The starting design is a nanobody (VHH) modelled against a mostly helical patch of its target, a PIN domain-containing protein from Bacteroidota, shown here as what may be a single domain. All structures and outcomes below are computed predictions, not laboratory measurements.

Target sequence: MAFKVFCDANFLLDLTLKRAAFSDVSIVMQAAINRDIEACTTPAILHIASYFLAKAHNSATAKAIIRALLNDVTIIDCSHATAVVAVNSAITDVEDALQYYSALAHNVDYFISGDAGLKKVALPQLPVLTAKALLPLLP

Starting nanobody: QVQLVESGGGLVQPGRSLRLSCAASGYTIRYSYLAWYRQAPGKQRELVASINFFGITDYADSVKGRFTISRDNGKNTVYLQMNSLKPEDTAVYYCNVQVHGYWGQGTQVTVSS

Predicted starting complex, target first:
């Protein structure tokens, strides 16, 4: 059974803009392409990624990149009930809270982020790992 | 293991065309930044063309307008179409997966009359 990972905006931008963590995130994406793991994100993360991709290139290129990503990354939603739980949680940043609890509600196994604050308040059933820290856990 | 295998090189007369192929195995190129380099005898290896994963290309000035890099993610292959070949294009051509540092063994292109 393939475990499921959540990709935040930095993960997607590291991949698509060839930023410092590119080598780590590209290995995670190889595993997702091979269906050894399942990768997911939210519409909010795509919105953030598309903004920065459009700034780096243009809107048409950003759209083409998002289209390519959706071949390998699935979208999970955030219900009203999940949003209420998220904003009442210990996670101070509302966006982080919404993404984390959306991932939790969809049985994500690992939340990929370099945010030390989020890692500090993460629940045992959904650990927060960097892409680098995830590499030894890949099948 | 990751392998990149170039093919399509050869001896051709000036003005003719060649199409180089680089087939990847053990690695899926879909999100990769790909390049062709060349190295002539006694010279340093130089970048010829690059293509990012969504299709934006860049070329060395010496080949612009004559060479076209392309990719086919379904065949896991990158190509270099070389038109209007000149003797100064004579070199060993290498394909490369950037950042990860994967290289092929190269294919010889010789342009002479």
């Amino acid at each position: 059974m393939a475990f499921k990972v959540f990709c935040d905006a930095n993960f997607l931008l590291d991949l698509t803009l060839k930023r410092a963590a590119f080598s780590d995130v590209s290995i995670v994406m190889q595993a997702a392409i091979n269906r050894d793991i399942e990768a997911c994100t939210t519409p909010a993360i795509l919105h953030i990624a598309s903004y920065f991709l459009a700034k780096a290139h243009n809107s048409a290129t950003a759209k083409a990149i998002i289209r390519a990503l959706l071949n390998d990354v699935t979208i999970i939603d955030c219900s009203h009930a999940t949003a209420v739980v998220a904003v009442n949680s210990a996670i101070t940043d509302v966006e982080d809270a919404l993404q984390y609890y959306s991932a939790l509600a969809h049985n994500v196994d690992y939340f990929i982020s370099g945010d030390a604050g989020l890692k500090k308040v993460a629940l045992p059933q959904l650990p927060v790992l960097t892409a680098k820290a995830l590499l030894p856990l890949l099948p | 293991q990751v392998q990149l295998v170039e093919s399509g090189g050869g001896l051709v007369q000036p003005g003719r065309s060649l199409r180089l192929s680089c087939a990847a195995s053990g690695y899926t190129i879909r999100y990769s930044y790909l390049a062709w380099y060349r190295q002539a005898p006694g010279k340093q290896r130089e970048l010829v063309a690059s293509i990012n994963f969504f299709g934006i290309t860049d070329y060395a000035d010496s080949v612009k307008g004559r060479f076209t890099i392309s990719r086919d993610n379904g065949k896991n292959t990158v190509y270099l179409q070389m038109n209007s070949l000149k003797p100064e294009d004579t070199a060993v051509y290498y394909c490369n997966v950037q950042v990860h540092g994967y290289w092929g063994q190269g294919t010889q292109v010789t342009v002479s009359s």

Numbering runs sequentially along each chain, not by an antibody scheme. In the binder's CDR1 loop, Tyr27 and Thr28 meet target Gln30, Arg30 and Tyr31 reach target Asp72, and Tyr33 lies by target Thr16, Lys18 and Phe22. In CDR2, Phe53 and Phe54 share target Ile65. In CDR3, Gln98, Val99 and His100 run from target Lys18 to Ile27. Each variant is compared with the working design, the best so far, and edits always refer to the binder.

How does predicted binding shift, if at all, with Y31N, Q98G and H100L?

Result: It shifts far downward. Binder Tyr31 had rested against target Leu15, Met29, Ile33 and Leu69 while hydrogen-bonding to Asp72. Binder Gln98 and His100 had hydrogen-bonded to target Lys18 and Ser26, respectively. Asparagine is much smaller than tyrosine, and neither glycine nor leucine offers a polar side chain. The variant cannot be placed reliably, and the loss cannot be assigned to one edit.

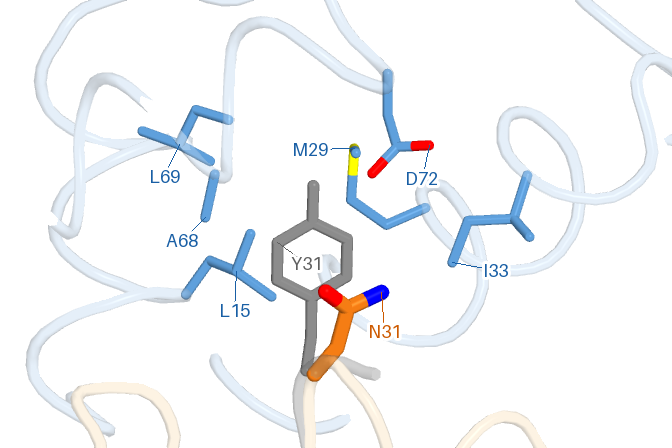
Y31N laid onto the earlier pose near target Leu15, Met29, Ile33, Leu69 and Asp72, with the old side chain gray, the new one orange and target residues blue. Dashes in these pictures mark polar contacts in a single prediction; some don't hold up in repeat predictions, and the text doesn't count them.

Is Y31P expected to improve, impair or maintain binding?

Result: It likely impairs binding severely, and the pose becomes uncertain. Proline has neither tyrosine's reach across the hydrophobic patch nor its hydroxyl for target Asp72. It also constrains the backbone, which may distort CDR1.

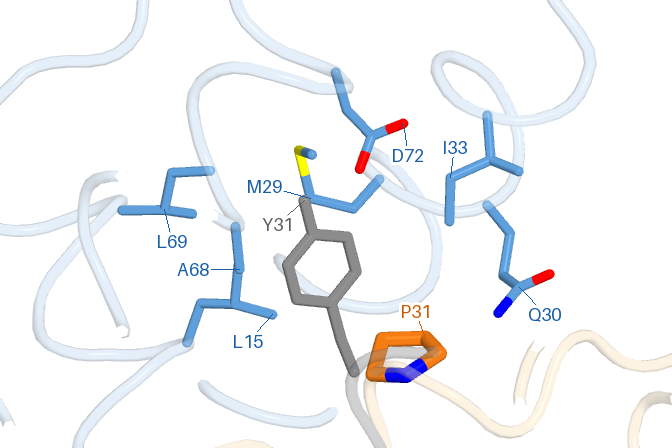
Y31P laid onto the earlier pose near target Leu15, Met29, Ile33 and Asp72.

Will R30H, F53V and F54L let the binder engage the target more strongly?

Result: No, far less strongly, by prediction. Binder Arg30 had formed a salt bridge with target Asp72, which a shorter, mostly neutral histidine would struggle to keep. Binder Phe53 had covered target Thr16 and Ile65, and Phe54 had covered His57, Thr61 and Ile65. Both rings give way to smaller side chains, but without a dependable pose their effects remain unclear.

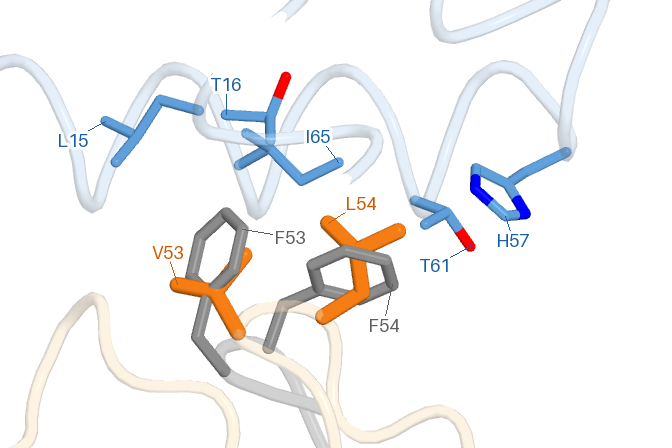
F54L and F53V near target Thr16, His57, Thr61 and Ile65.

Which way does modelled binding move with Y27F and F53L?

Result: It moves sharply downward. Binder position 27, which lay against target Gln30, loses its hydroxyl, while position 53 loses its aromatic ring beside target Thr16 and Ile65. Both edits look conservative, yet no trustworthy pose emerges.

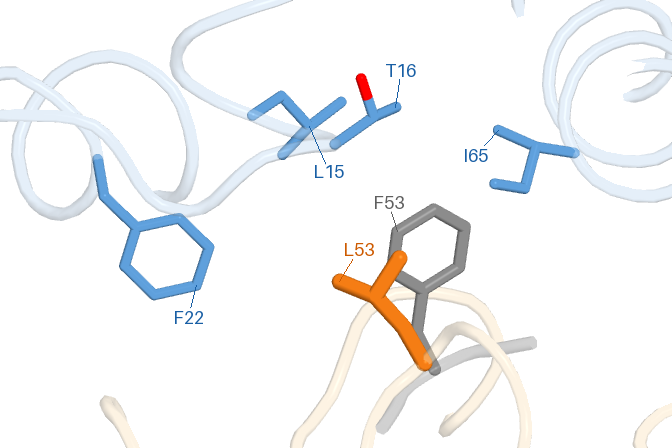
F53L near target Leu15, Thr16, Phe22 and Ile65.

Should F53L alone be expected to improve, impair or maintain binding?

Result: It likely impairs binding. Leucine is hydrophobic but may cover target Thr16 and Ile65 less well than phenylalanine in this version of CDR2. The drop is smaller than with Y27F included, suggesting that edit has its own cost, though both poses are uncertain.

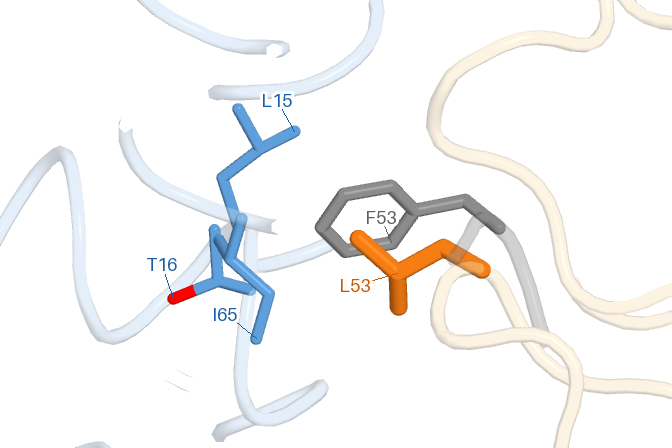
F53L near target Leu15, Thr16 and Ile65.

Will Y33M and F53S give stronger predicted engagement?

Result: No, much weaker. Binder Tyr33 had hydrogen-bonded to the backbone of target Thr16 and leaned on Lys18 and Phe22. Methionine cannot supply that hydroxyl, and serine at 53 offers little nonpolar surface to target Ile65. Either could matter, and the model finds no convincing placement.

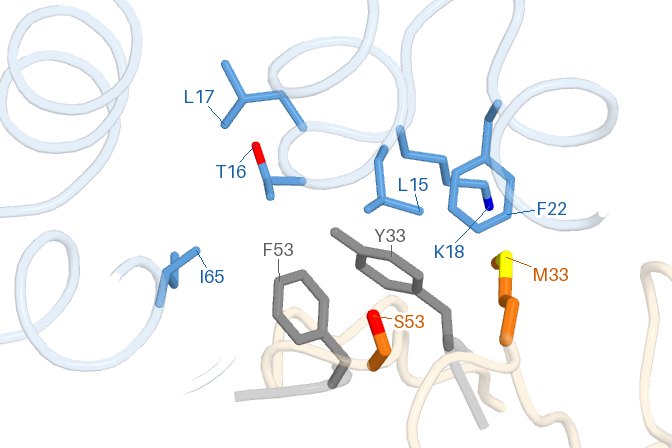
Y33M and F53S near target Thr16, Lys18, Phe22 and Ile65.

How does computed binding shift with T28N, N52F and F54V?

Result: It shifts far upward. Binder Asn52 had no consistent partner, whereas Phe52 rests on target Thr16. Val54 keeps target Ile65 but gives up His57 and Thr61. Asn28, like the threonine before it, touches target Ile33 and makes a backbone hydrogen bond to Gln30. Moving the aromatic bulk within CDR2 may improve the fit, though no edit is isolated. All three enter the working design.

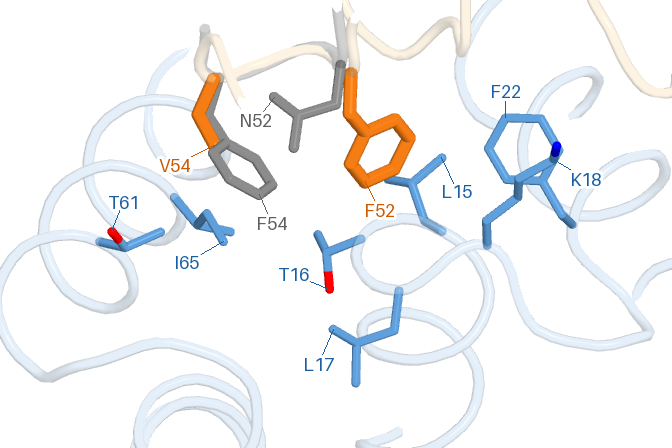
F54V and N52F near target Thr16, Phe22, Thr61 and Ile65.

Is Y31Q predicted to improve, impair or maintain binding?

Result: It likely impairs binding greatly. In the working design, binder Tyr31 hydrogen-bonds to the backbone of target Ala68 as well as to Asp72. Glutamine can form hydrogen bonds too, but lacks a broad ring for target Leu15, Met29, Ile33 and Leu69. The pose becomes unreliable, suggesting that polarity alone is insufficient here.

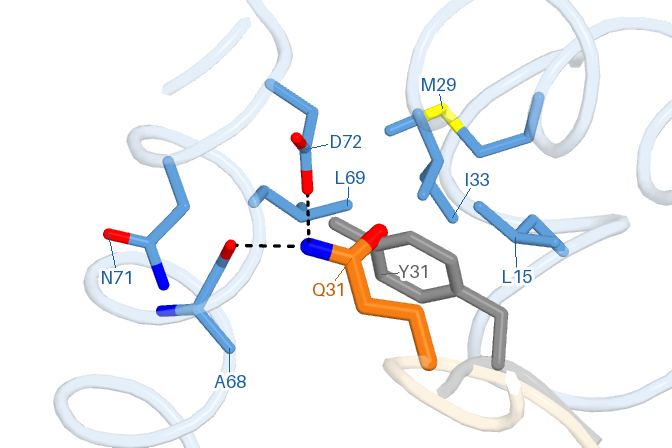
Y31Q near target Leu15, Met29, Ile33, Ala68, Leu69 and Asp72.

Will Y27R let the binder hold the target more strongly?

Result: No, less strongly in the model. Binder Arg27 still lies against target Gln30, and binder Ile56 picks up target Thr61, so the contacts do not explain the decline. An aromatic face may simply suit the neutral glutamine better than a flexible, charged chain does.

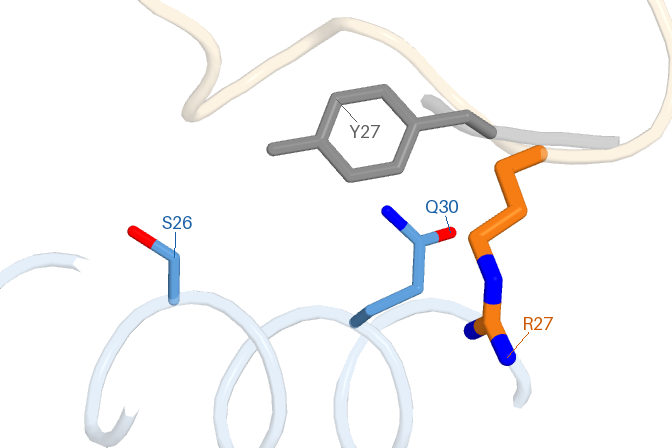
Y27R near target Ser26 and Gln30.

What shift, if any, is predicted with Y31R and F52H?

Result: A large downward one, with no clear pose. Arginine at 31 could in principle pair with target Asp72, but it brings charge to the hydrophobic patch that tyrosine covered. Histidine puts a smaller, more polar ring where binder Phe52 met target Thr16. Earlier variants make position 31 the suspect, although the two edits are not separated.

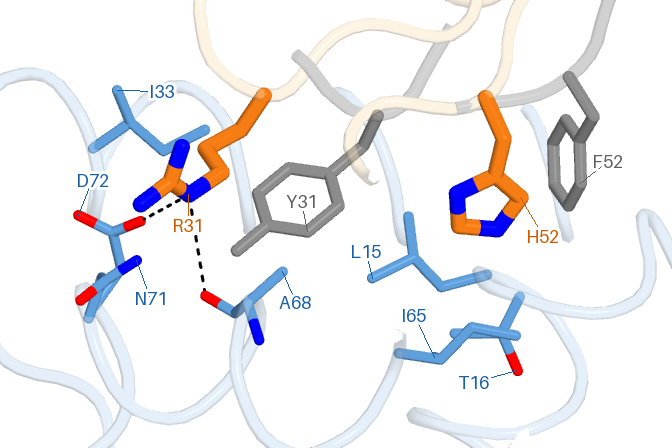
Y31R and F52H near target Leu15, Thr16, Ile33 and Asp72.

Are N28D and V99I expected to improve, impair or maintain binding?

Result: They likely impair it. Binder Asp28 retains the backbone hydrogen bond to target Gln30 and the contact with Ile33. Binder Ile99 reaches target Lys18 in addition to Phe22, which valine already touched. The contacts leave the loss unexplained, though a charge beside Ile33 or crowding at 99 could be responsible.

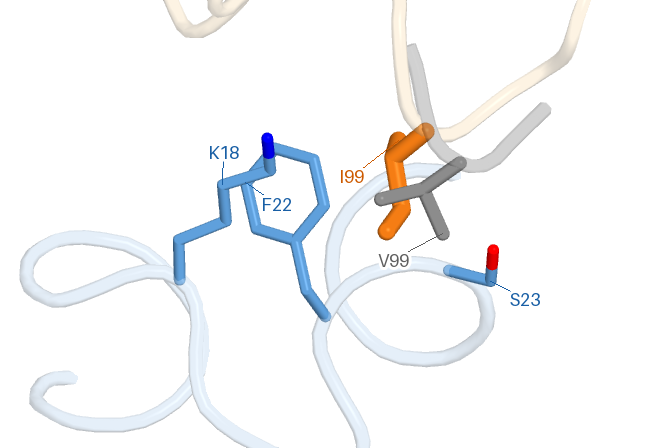
V99I near target Lys18, Phe22 and Ser23.

Will R30V and V54F strengthen modelled engagement?

Result: No, they weaken it. Binder Val30 still touches target Ile33 but forfeits the salt bridge to Asp72. The restored Phe54 makes no lasting contact, whereas valine met target Ile65. Either loss could contribute, and the larger side chain evidently does not guarantee more contact.

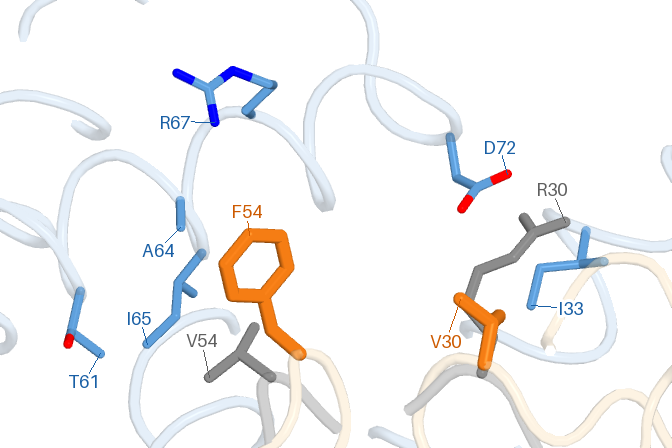
V54F and R30V near target Ile33, Ile65 and Asp72.

Does predicted binding shift with F52L?

Result: It shifts downward. Binder Phe52 sat against target Thr16, while leucine finds no stable contact. This isolated edit suggests that the ring's reach and flat shape matter beyond its hydrophobicity.

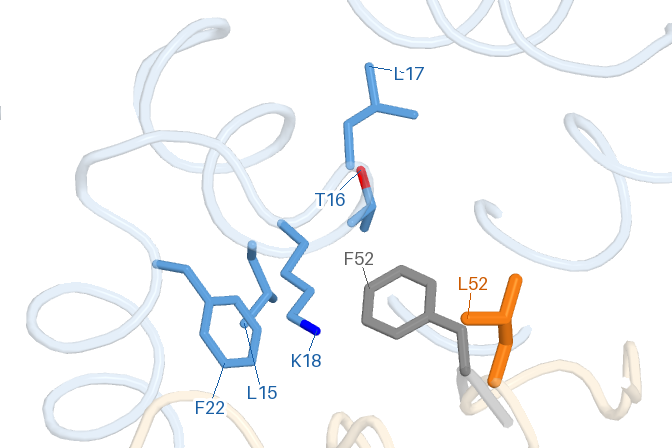
F52L near target Thr16, Lys18 and Phe22.

Are Y27W and F53L predicted to improve, impair or maintain binding?

Result: They likely improve it. Binder Trp27 presents a broader ring to target Gln30, Leu53 preserves the contacts with target Thr16 and Ile65, and Val54 trades target Ile65 for Ala64. F53L was unfavorable in the starting design, so either the remodelled CDR2 accommodates it or tryptophan outweighs its cost. Both edits join the working design.

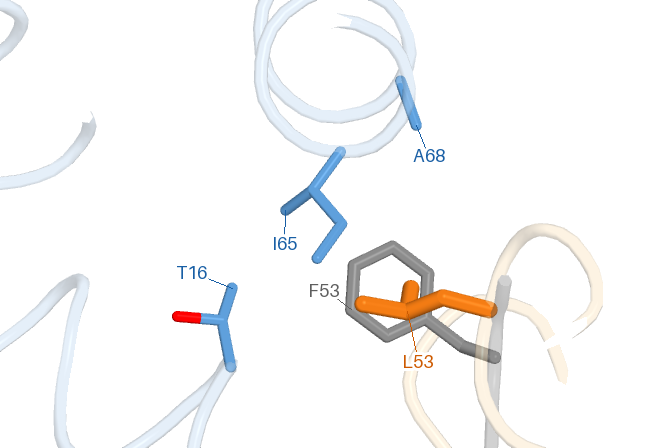
F53L near target Thr16, Ile65 and Ala68.

Will W27Y and H100L let the binder engage more strongly?

Result: No, the prediction is weaker binding. Tyrosine at 27 still meets target Gln30, though with a smaller ring. Binder His100 had been touching target Phe22, but leucine fails to settle against the target, and binder Tyr33 loses Phe22 as well. Reduced coverage of Phe22 is a plausible cause, although the reversion at 27 may contribute.

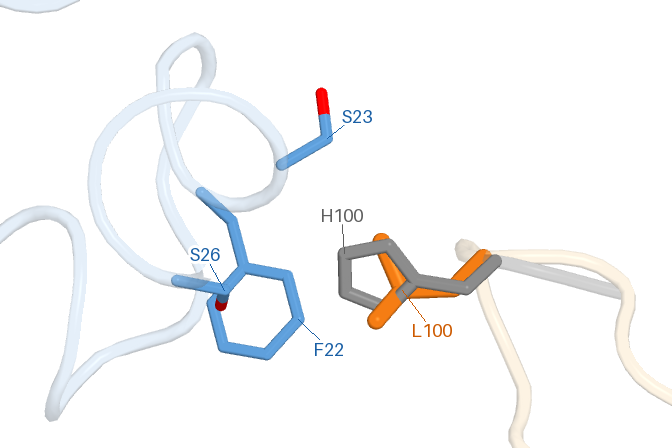
H100L near target Phe22, Ser23 and Ser26.

How does modelled binding respond to R30I, Y31H and Y33I?

Result: It shifts steeply downward. Binder Ile30 loses the salt bridge to target Asp72 and only grazes Ile33. His31 keeps target Leu15, Met29 and Leu69, but loses Ile33 and the hydrogen bonds to Ala68 and Asp72. At 33, isoleucine retains target Lys18 and Phe22, and binder Phe52 gains Lys18. Letting go of Asp72 from both positions probably accounts for much of the decline.

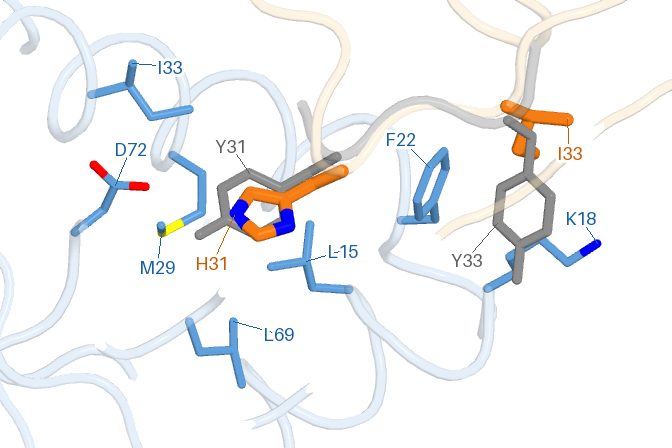
Y31H and Y33I near target Leu15, Lys18, Phe22, Met29, Leu69 and Asp72.

Is Y33D expected to improve, impair or maintain binding?

Result: It likely improves binding. Binder Tyr33 lay against target Lys18 and Phe22. Aspartate gives up Phe22 but forms a salt bridge with Lys18, a loop residue that binder Phe52 now touches too. Charge pairing appears to be worth more here than the tyrosine ring, and the edit enters the working design.

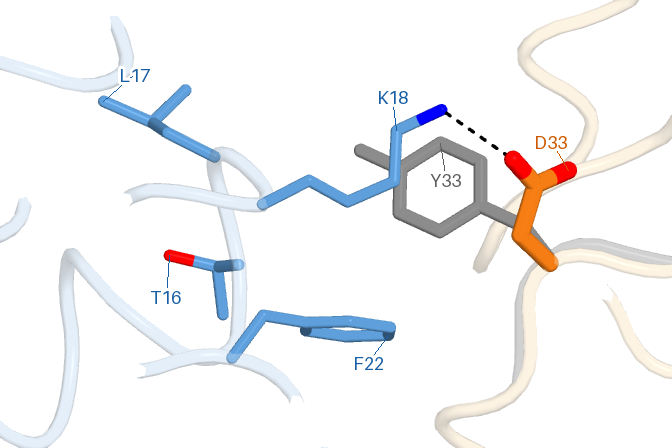
Y33D near target Thr16, Lys18 and Phe22.

The best design overall therefore carries Y27W, T28N, Y33D, N52F, F53L and F54V. It is predicted to bind far better than the starting nanobody, and its interface is modelled with confidence.

Final nanobody: QVQLVESGGGLVQPGRSLRLSCAASGWNIRYSDLAWYRQAPGKQRELVASIFLVGITDYADSVKGRFTISRDNGKNTVYLQMNSLKPEDTAVYYCNVQVHGYWGQGTQVTVSS

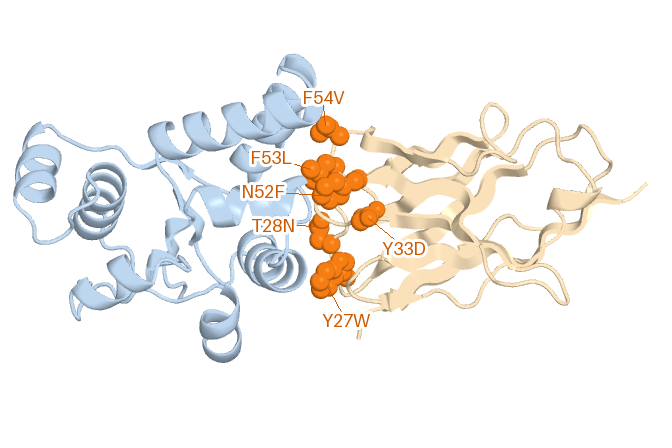
The final complex, with the target pale blue, the binder pale orange and side chains that differ from the start as orange spheres.

The predictions favor, above all, tyrosine at binder position 31, with its ring over target Leu15, Met29, Ile33 and Leu69 and hydrogen bonds to Asp72 and the Ala68 backbone. Every variant replacing it fares far worse. They also favor opposite charges facing the target's charged residues: binder Arg30 for Asp72 and binder Asp33 for Lys18. The evidence for Asp33 is direct, while Arg30 is only ever changed alongside other edits.

In CDR2, they favor phenylalanine at 52, against target Thr16, Lys18 and Phe22. Beside it, the aliphatic Leu53 and Val54 serve around target Ile65, though leucine at 53 depends on its context. A large aromatic at 27 appears to suit target Gln30 and Ile27, with a neutral residue at 28 making the backbone hydrogen bond to Gln30. Binder Val99 and His100 cover target Phe22 and Ser23, and the histidine hydrogen-bonds to the Ser23 backbone.

The predictions argue against replacing Tyr31, putting arginine at 27 or trading the ring at 52 for leucine. Less certainly, because these edits come in combinations, they discourage removing the positive charge at 30, placing aspartate at 28, enlarging the valines at 54 and 99, or putting leucine at 100.